Side-chain replacements in a nanobody designed against a SWIM-type domain-containing protein

The starting design was a 125-residue nanobody (VHH) that sat against helices and loops of a SWIM-type domain-containing protein, using all three CDRs and part of its framework. All structures and binding outcomes were computed, not measured. Residues are numbered sequentially along each chain, without an antibody numbering scheme.

Target sequence: MNKDLDRIQSIVSEKRVKLHVFKPTQRKIWTVVGKGQEHWIDPDSNYCSCPGFYFGKLIGKTICYHLESAHLARHQNQVEEIVFSDDEFSDFLSGLIDDL

Starting nanobody sequence: QVQLVESGGGSVQAGGSLRLSCAASGNTSNIAAMGWFRQGPGKEREGVASIDLYEDYAYYTDSVKGRFTISQDNAKNTIYLQMNSLKPEDTAMYFCAGLEVLSRSLPPKDAKIYWGRGTQVTVSS

This is the structural model for those sequences.
Amino acid sequence: MNKDLDRIQSIVSEKRVKLHVFKPTQRKIWTVVGKGQEHWIDPDSNYCSCPGFYFGKLIGKTICYHLESAHLARHQNQVEEIVFSDDEFSDFLSGLIDDL
Amino acid sequence: QVQLVESGGGSVQAGGSLRLSCAASGNTSNIAAMGWFRQGPGKEREGVASIDLYEDYAYYTDSVKGRFTISQDNAKNTIYLQMNSLKPEDTAMYFCAGLEVLSRSLPPKDAKIYWGRGTQVTVSS
């Protein structure tokens, strides 16, 4: 059964891998919308804020499925870019934290 | 404040199946992930499987992938490990572990890991 692949493909095809760009500073924040929550990620260093990433390291896993989804979305050019002004940055961060 | 109690261990012949359970009790509302570890005779403890409880997403070590399935029942605060196609090298004390996250900071502050006492699984050839 390819349940894991199906979820990853759905995340990518539904544009749930997001790159947030804040202007004019050009700050960039990556997120992935998982099961009802949005998780902060860094696909270049393979970091994710989800408990599955943190606890998975204890059993020897290096990435979570959010990170796998992000790598696939970048490869397939399926990343949703969303532009904000720098004035919106604090509200954006508050929204991410509240999803936890 | 959180207790983890494993059950379902026992003896079985190679090729057989067992299902382990781990019930969490106490202040379980902040348990964000749970998993299974094992320690065989004369070996170091190793990870087996974990599940992100909110995402309902499971991770496995290579040695058990395809044979073991971790799952959860949220209403009972319980996780399971369905172990199929058991091999003698699966013989070990199996421990449940749970991750409590009290803070939503990045990385999580005040993370705690709770451990159960273990349940023995013995696979004979």

Nanobody CDR2 formed hydrogen bonds with target Arg7, Lys35, His39, Gly52, Tyr65 and His66. Nearby, residues from the CDRs and framework covered a hydrophobic target helix bearing Pro51, Tyr54, Phe55, Leu58 and Ile59, while CDR3 also reached target Trp40, Ser49 and Leu100. Each variant was made from, and compared with, the best design so far, termed the reference.

The Y59S variant was a poorer predicted binder than the starting design. In CDR2, Tyr59 had rested against target Cys64 and hydrogen-bonded to the backbone of target Tyr65, whereas serine only grazed target Ile59 and Lys61. Serine was probably too short to bridge the same gap. Nanobody Lys65 also came close to target Lys61, a potentially repulsive pairing.

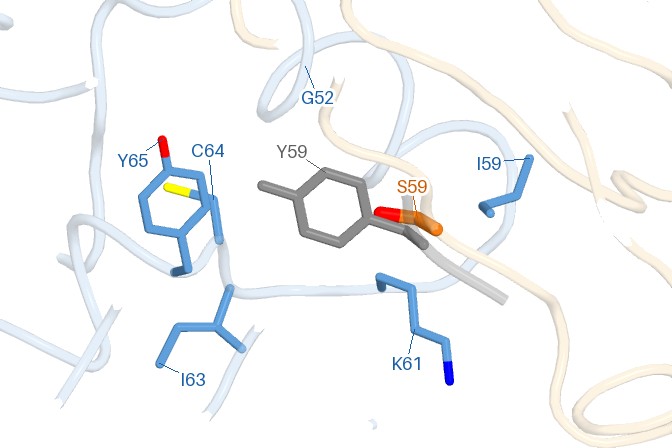
Y59S near target Lys61, Cys64 and Tyr65, with the old side chain in gray, the new one in orange and target residues in blue. Each close-up shows one of several predicted models, with close polar atoms joined by dashes; the text follows the consensus of the predictions, so the two can differ.

D52E, also in CDR2, ranked worse than the reference. Nanobody Asp52 had fitted against target Gly52 and hydrogen-bonded to its backbone. The variant could not be placed reliably on the target, so its contacts were unknown. Because glutamate keeps the charge and adds one methylene, the result suggested that length mattered here.

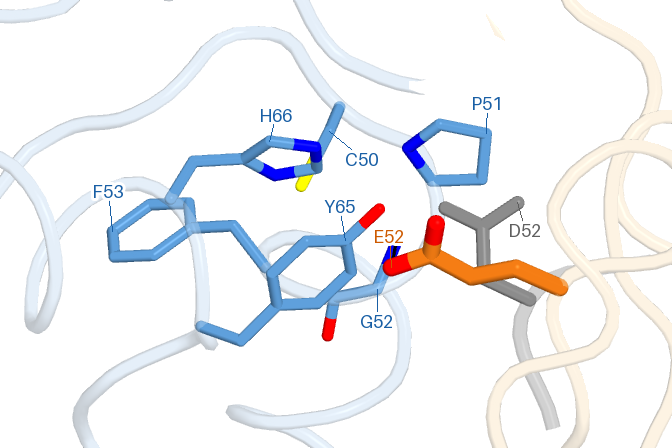
D52E with target Pro51, Gly52, Tyr65 and His66.

The double replacement G35Y/Y59I gave a large predicted loss. Gly35 in CDR1 had lightly touched target Phe55, and no dependable model of the new complex emerged. Tyrosine may have crowded that spot, while isoleucine lacks the hydroxyl suited to bonding with the backbone of target Tyr65. The two effects could not be separated.

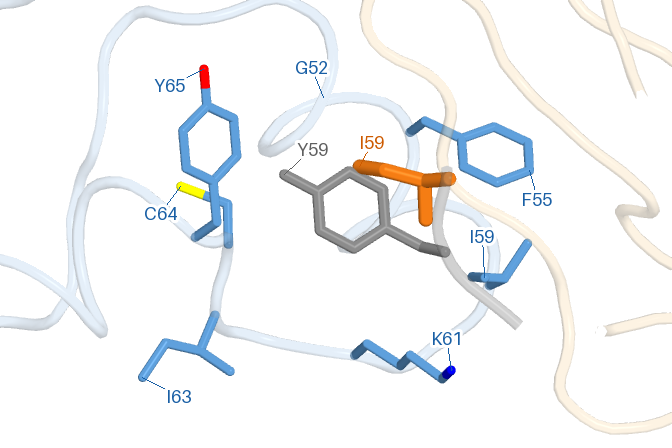
Y59I with target Ile59, Lys61, Cys64 and Tyr65.

S50Y was expected to reduce affinity. The small Ser50 of CDR2 had nestled against target Phe55 and Ile59. Although an aromatic ring might seem suited to these hydrophobic partners, the variant's binding position was uncertain, possibly because there was too little room for one.

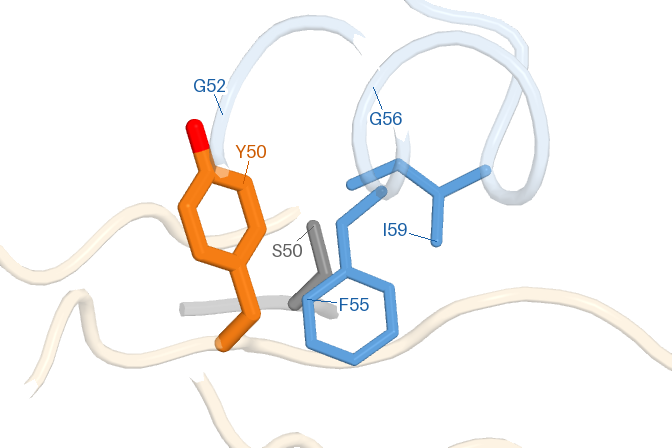
S50Y beside target Phe55, Gly56 and Ile59.

With Y57Q, the design ranked far worse. Tyr57 of CDR2 had lain against target Asp4, Arg7 and Tyr65, and the glutamine variant yielded no trustworthy arrangement. A broad ring can offer a flat surface to both arginine and another aromatic residue, which a flexible amide probably could not reproduce.

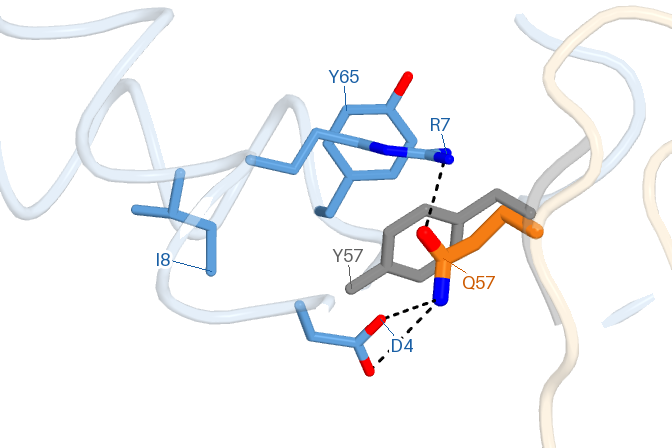
Y57Q among target Asp4, Arg7, Ile8 and Tyr65.

M34V, in CDR1, produced a predicted loss. Methionine and valine alike made only marginal contact with target Phe55. The variant even added contacts elsewhere, including a hydrogen bond from nanobody Arg104 to the backbone of target Asp99, so the interface did not explain the result. This position usually faces a nanobody's core, where a shorter side chain might have altered support for the loop.

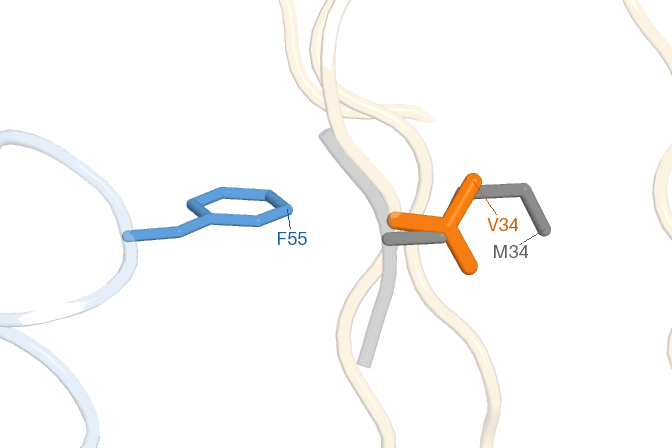
M34V next to target Phe55.

Combining two CDR2 replacements, D52Y/Y54L, made a poorer predicted binder. In the reference, nanobody Asp52 bonded to the backbone of target Gly52, and nanobody Tyr54 leaned on target Gln37. The new complex was too uncertain to interpret. A bulky ring at position 52 could have disrupted the short polar contact, in keeping with D52E, although the leucine may also have contributed.

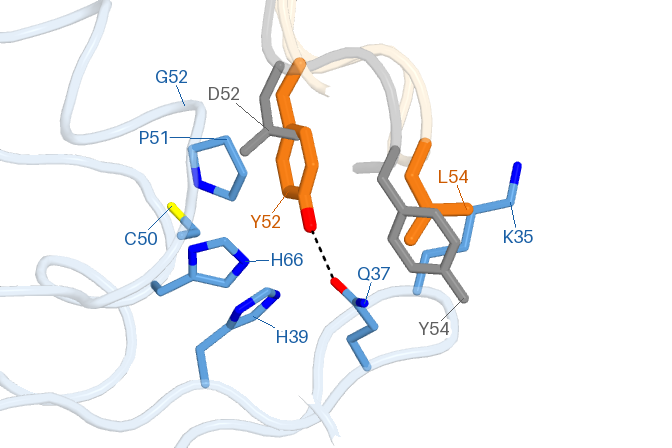
D52Y/Y54L with target Lys35, Gln37, Pro51 and Gly52.

Y57I/R104V was expected to hurt binding severely. It removed both the CDR2 ring that met target Asp4, Arg7 and Tyr65 and the long CDR3 side chain that reached target Leu100, leaving no reliable binding geometry. The resemblance to Y57Q pointed to the missing ring, but R104V was not examined alone.

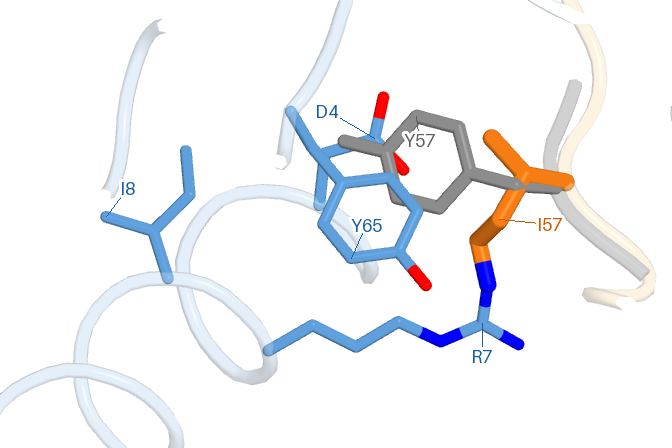
Y57I with target Asp4, Arg7, Ile8 and Tyr65.

The L106V variant ranked better and became the reference. Leu106 of CDR3 had contacted target Trp40 and Ser49, whereas valine kept Trp40 and met target Tyr47 in place of Ser49. A shorter, beta-branched side chain may have fitted this aromatic surface more comfortably while remaining hydrophobic.

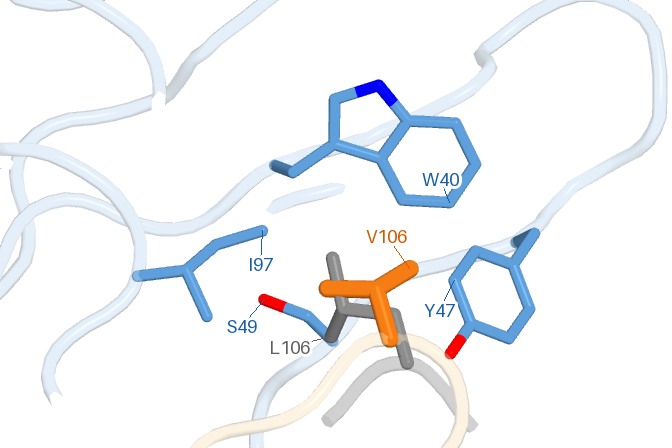
L106V beside target Trp40, Tyr47 and Ser49.

G35D/Y59W ranked far worse than this new reference. Its position on the target could not be established. Aspartate would have put a charge beside hydrophobic target Phe55, where glycine had taken almost no space. Tryptophan, though aromatic, probably could not have copied the tyrosine's hydrogen bond to the backbone of target Tyr65. Either replacement could have been responsible.

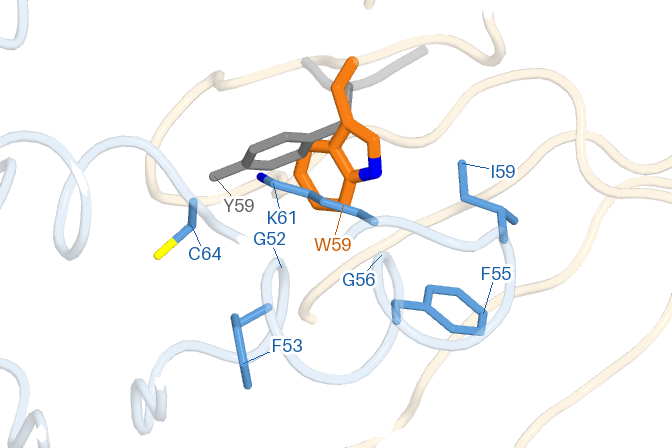
Y59W with target Phe55, Ile59, Lys61 and Cys64.

Y54R/S105V brought a predicted gain, and both replacements were carried forward. At CDR2 position 54, arginine only brushed target Lys35 and Gln37, as tyrosine had in the reference. At CDR3 position 105, neither serine nor valine made a persistent contact with the target. The contacts thus offered no explanation and no basis for crediting one replacement over the other.

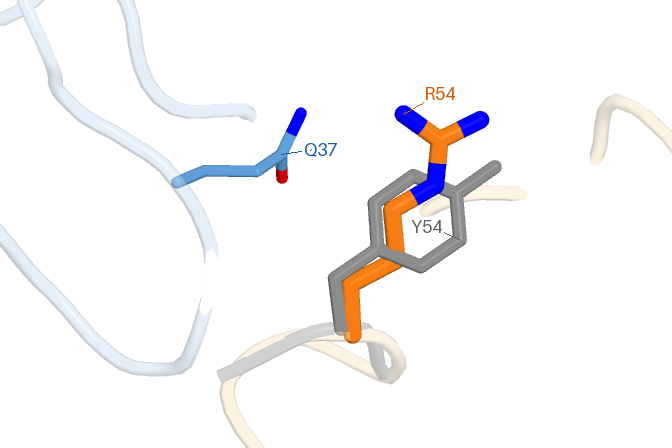
Y54R near target Gln37.

G35A made a much poorer predicted binder. Alanine pressed against target Phe55, which glycine had only skimmed, and a few contacts appeared elsewhere. However, nanobody Phe37 lost contact with target Phe55 and Ile59, nanobody Ala97 also parted from Phe55, and nanobody Lys65 approached the like-charged target Lys61. A single methyl group seemed enough to disturb the seating of the target helix, consistent with the large predicted losses in variants carrying tyrosine or aspartate here.

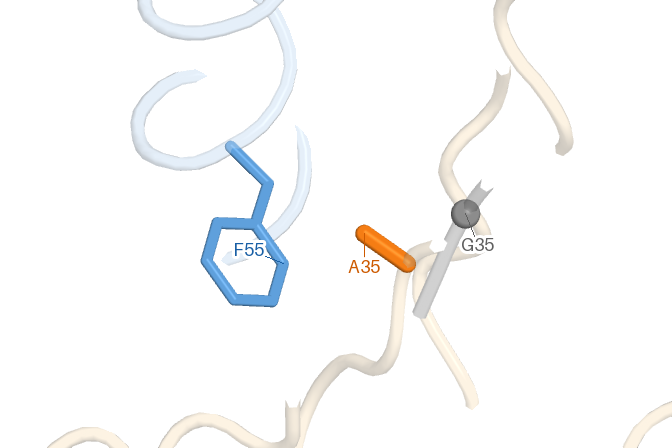
G35A next to target Phe55.

The T28I/R54K pair was expected to reduce affinity. CDR1 position 28 had no lasting contact with the target before or after, and lysine at nanobody position 54 stayed at the fringe of target Lys35 and Gln37. Elsewhere, nanobody Asp62 gained a salt bridge with target Lys61, while nanobody Ala97 lost contact with target Phe55. That loss may have outweighed the salt bridge, but it could not be traced to either replacement.

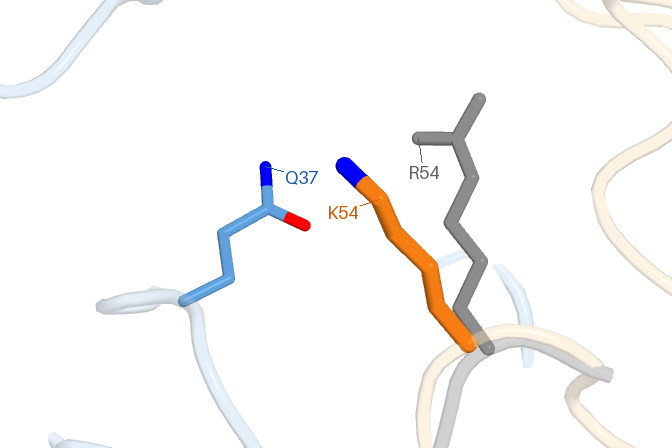
R54K near target Gln37.

A large predicted loss followed Y57R/V106S. Nanobody Tyr57 had adjoined target Asp4, Arg7 and Tyr65, and Val106 in this reference touched target Tyr47 and Ser49. No credible complex was obtained for the variant. Arginine might have paired with target Asp4 but would also have faced the positive Arg7, while serine gave up hydrophobic surface in CDR3.

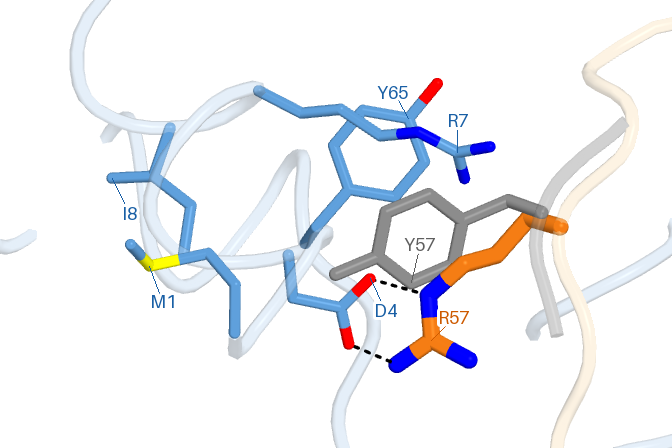
Y57R among target Met1, Asp4, Arg7 and Tyr65.

D56I, in CDR2, ranked worse. The backbone at this position kept its hydrogen bond to target Arg7, and isoleucine added a contact with target Lys35. Since both target residues are positively charged, the aspartate may have supplied a favorable charge that the extra contact could not replace.

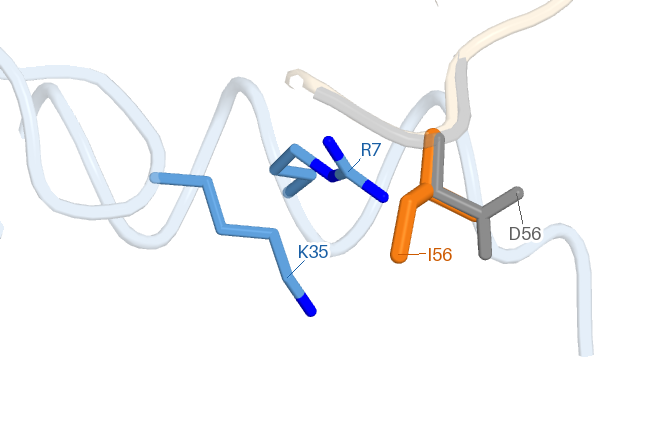
D56I with target Arg7 and Lys35.

P107T/I113L, in CDR3, was expected to enhance affinity and became the reference. Position 107 exchanged a glancing contact with target Tyr47 for one with target Tyr54, and Leu113 lay against target Phe55 and Leu58 as isoleucine had. The clearer changes were elsewhere in the loop: nanobody Arg104 gained a hydrogen bond to the backbone of target Gly95, and Val105 now met target Ser49 and Ile97. Removing a rigid proline may have let CDR3 settle differently, although neither replacement was isolated.

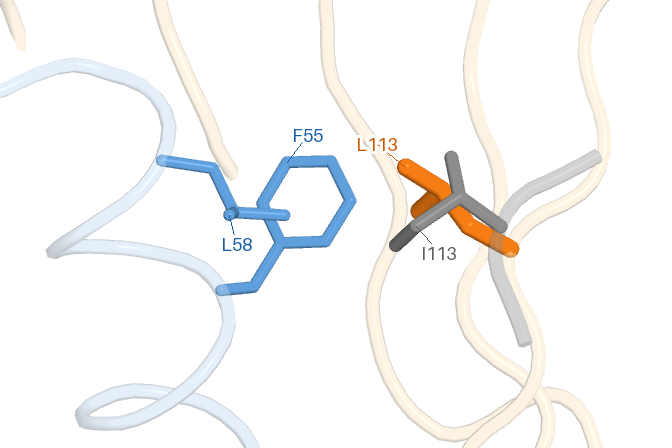
I113L beside target Phe55 and Leu58.

The A32H/P108I variant was a far poorer predicted binder. His32 in CDR1 retained alanine's contact with target Pro51, and Ile108 in CDR3 retained proline's contact with target Tyr54. However, the newly acquired contacts of nanobody Arg104 and Val105 disappeared. Added bulk at position 32, or loss of the proline's constraint at 108, could have shifted CDR3 on the target.

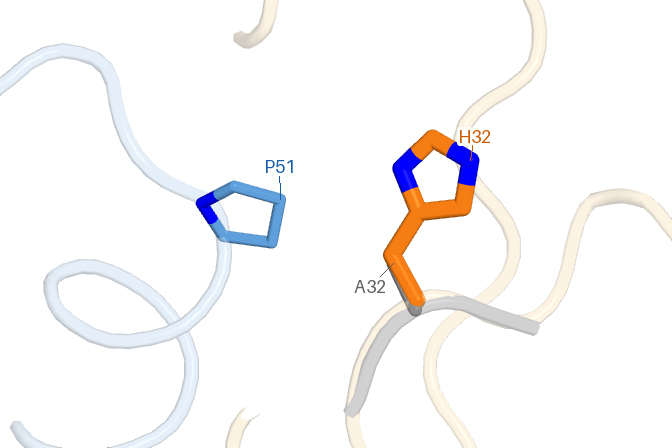
A32H next to target Pro51.

G35K/R54F ranked far worse than the reference. Nanobody Gly35 had been in slight contact with target Phe55, and Arg54 with target Lys35 and Pro51. The variant could not be positioned with any certainty. As even alanine was disfavored at position 35, the long, charged lysine was the likelier cause, though an effect of phenylalanine could not be excluded.

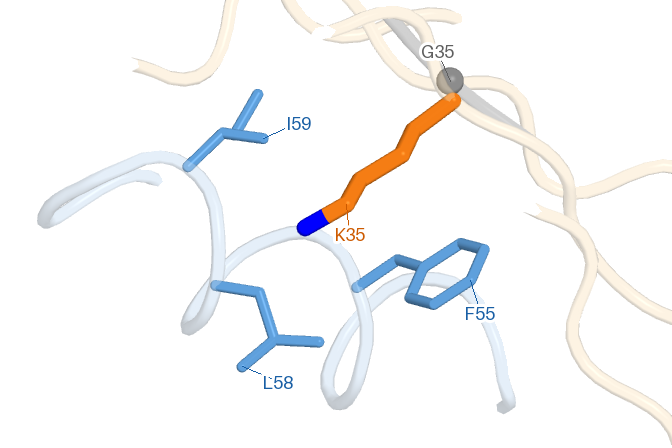
G35K with target Phe55, Leu58 and Ile59.

The best design overall carried Y54R/S105V/L106V/P107T/I113L. It ranked far better than the starting design, and its interface was predicted with confidence.

Final nanobody sequence: QVQLVESGGGSVQAGGSLRLSCAASGNTSNIAAMGWFRQGPGKEREGVASIDLREDYAYYTDSVKGRFTISQDNAKNTIYLQMNSLKPEDTAMYFCAGLEVLSRVVTPKDAKLYWGRGTQVTVSS

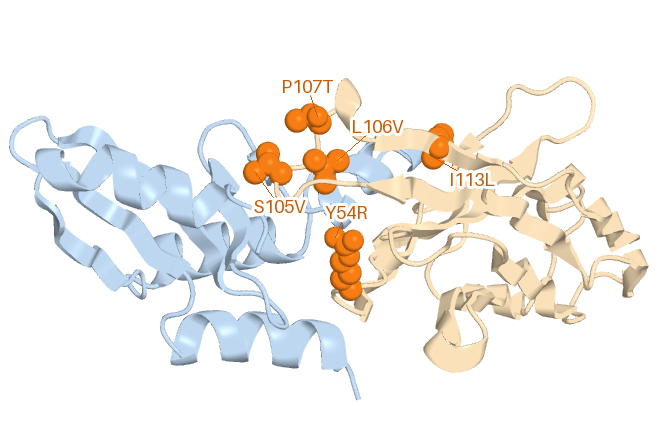
The whole final complex, with the target in pale blue, the nanobody in pale orange and side chains that differ from the start as orange spheres.

Taken together, the predictions favored preserving the polar and aromatic contacts of CDR2. This meant a short aspartate at nanobody position 52 against target Gly52, tyrosine at 57 against target Asp4, Arg7 and Tyr65, and tyrosine at 59 to reach the backbone of target Tyr65. Aspartate was preferred to isoleucine at 56, near the target's positive charges. Nanobody Glu55, hydrogen-bonded to target Arg7, Lys35, His39, Tyr65 and His66, appeared central but was never varied.

Around target Phe55, Leu58 and Ile59, the favored nanobody surface combined hydrophobic Phe37, Leu99 and Leu113 with small Gly35 and Ser50. Most of the retained replacements lay in CDR3. There, in the final model, Val105 met target Ser49 and Ile97, while Val106 touched target Pro51 and Tyr54 and shared a backbone hydrogen bond with target Ser49. The predictions therefore favored compact hydrophobic residues in this loop, and argued against adding a side chain at nanobody position 35, enlarging 50 or 52, or replacing the tyrosines at 57 and 59.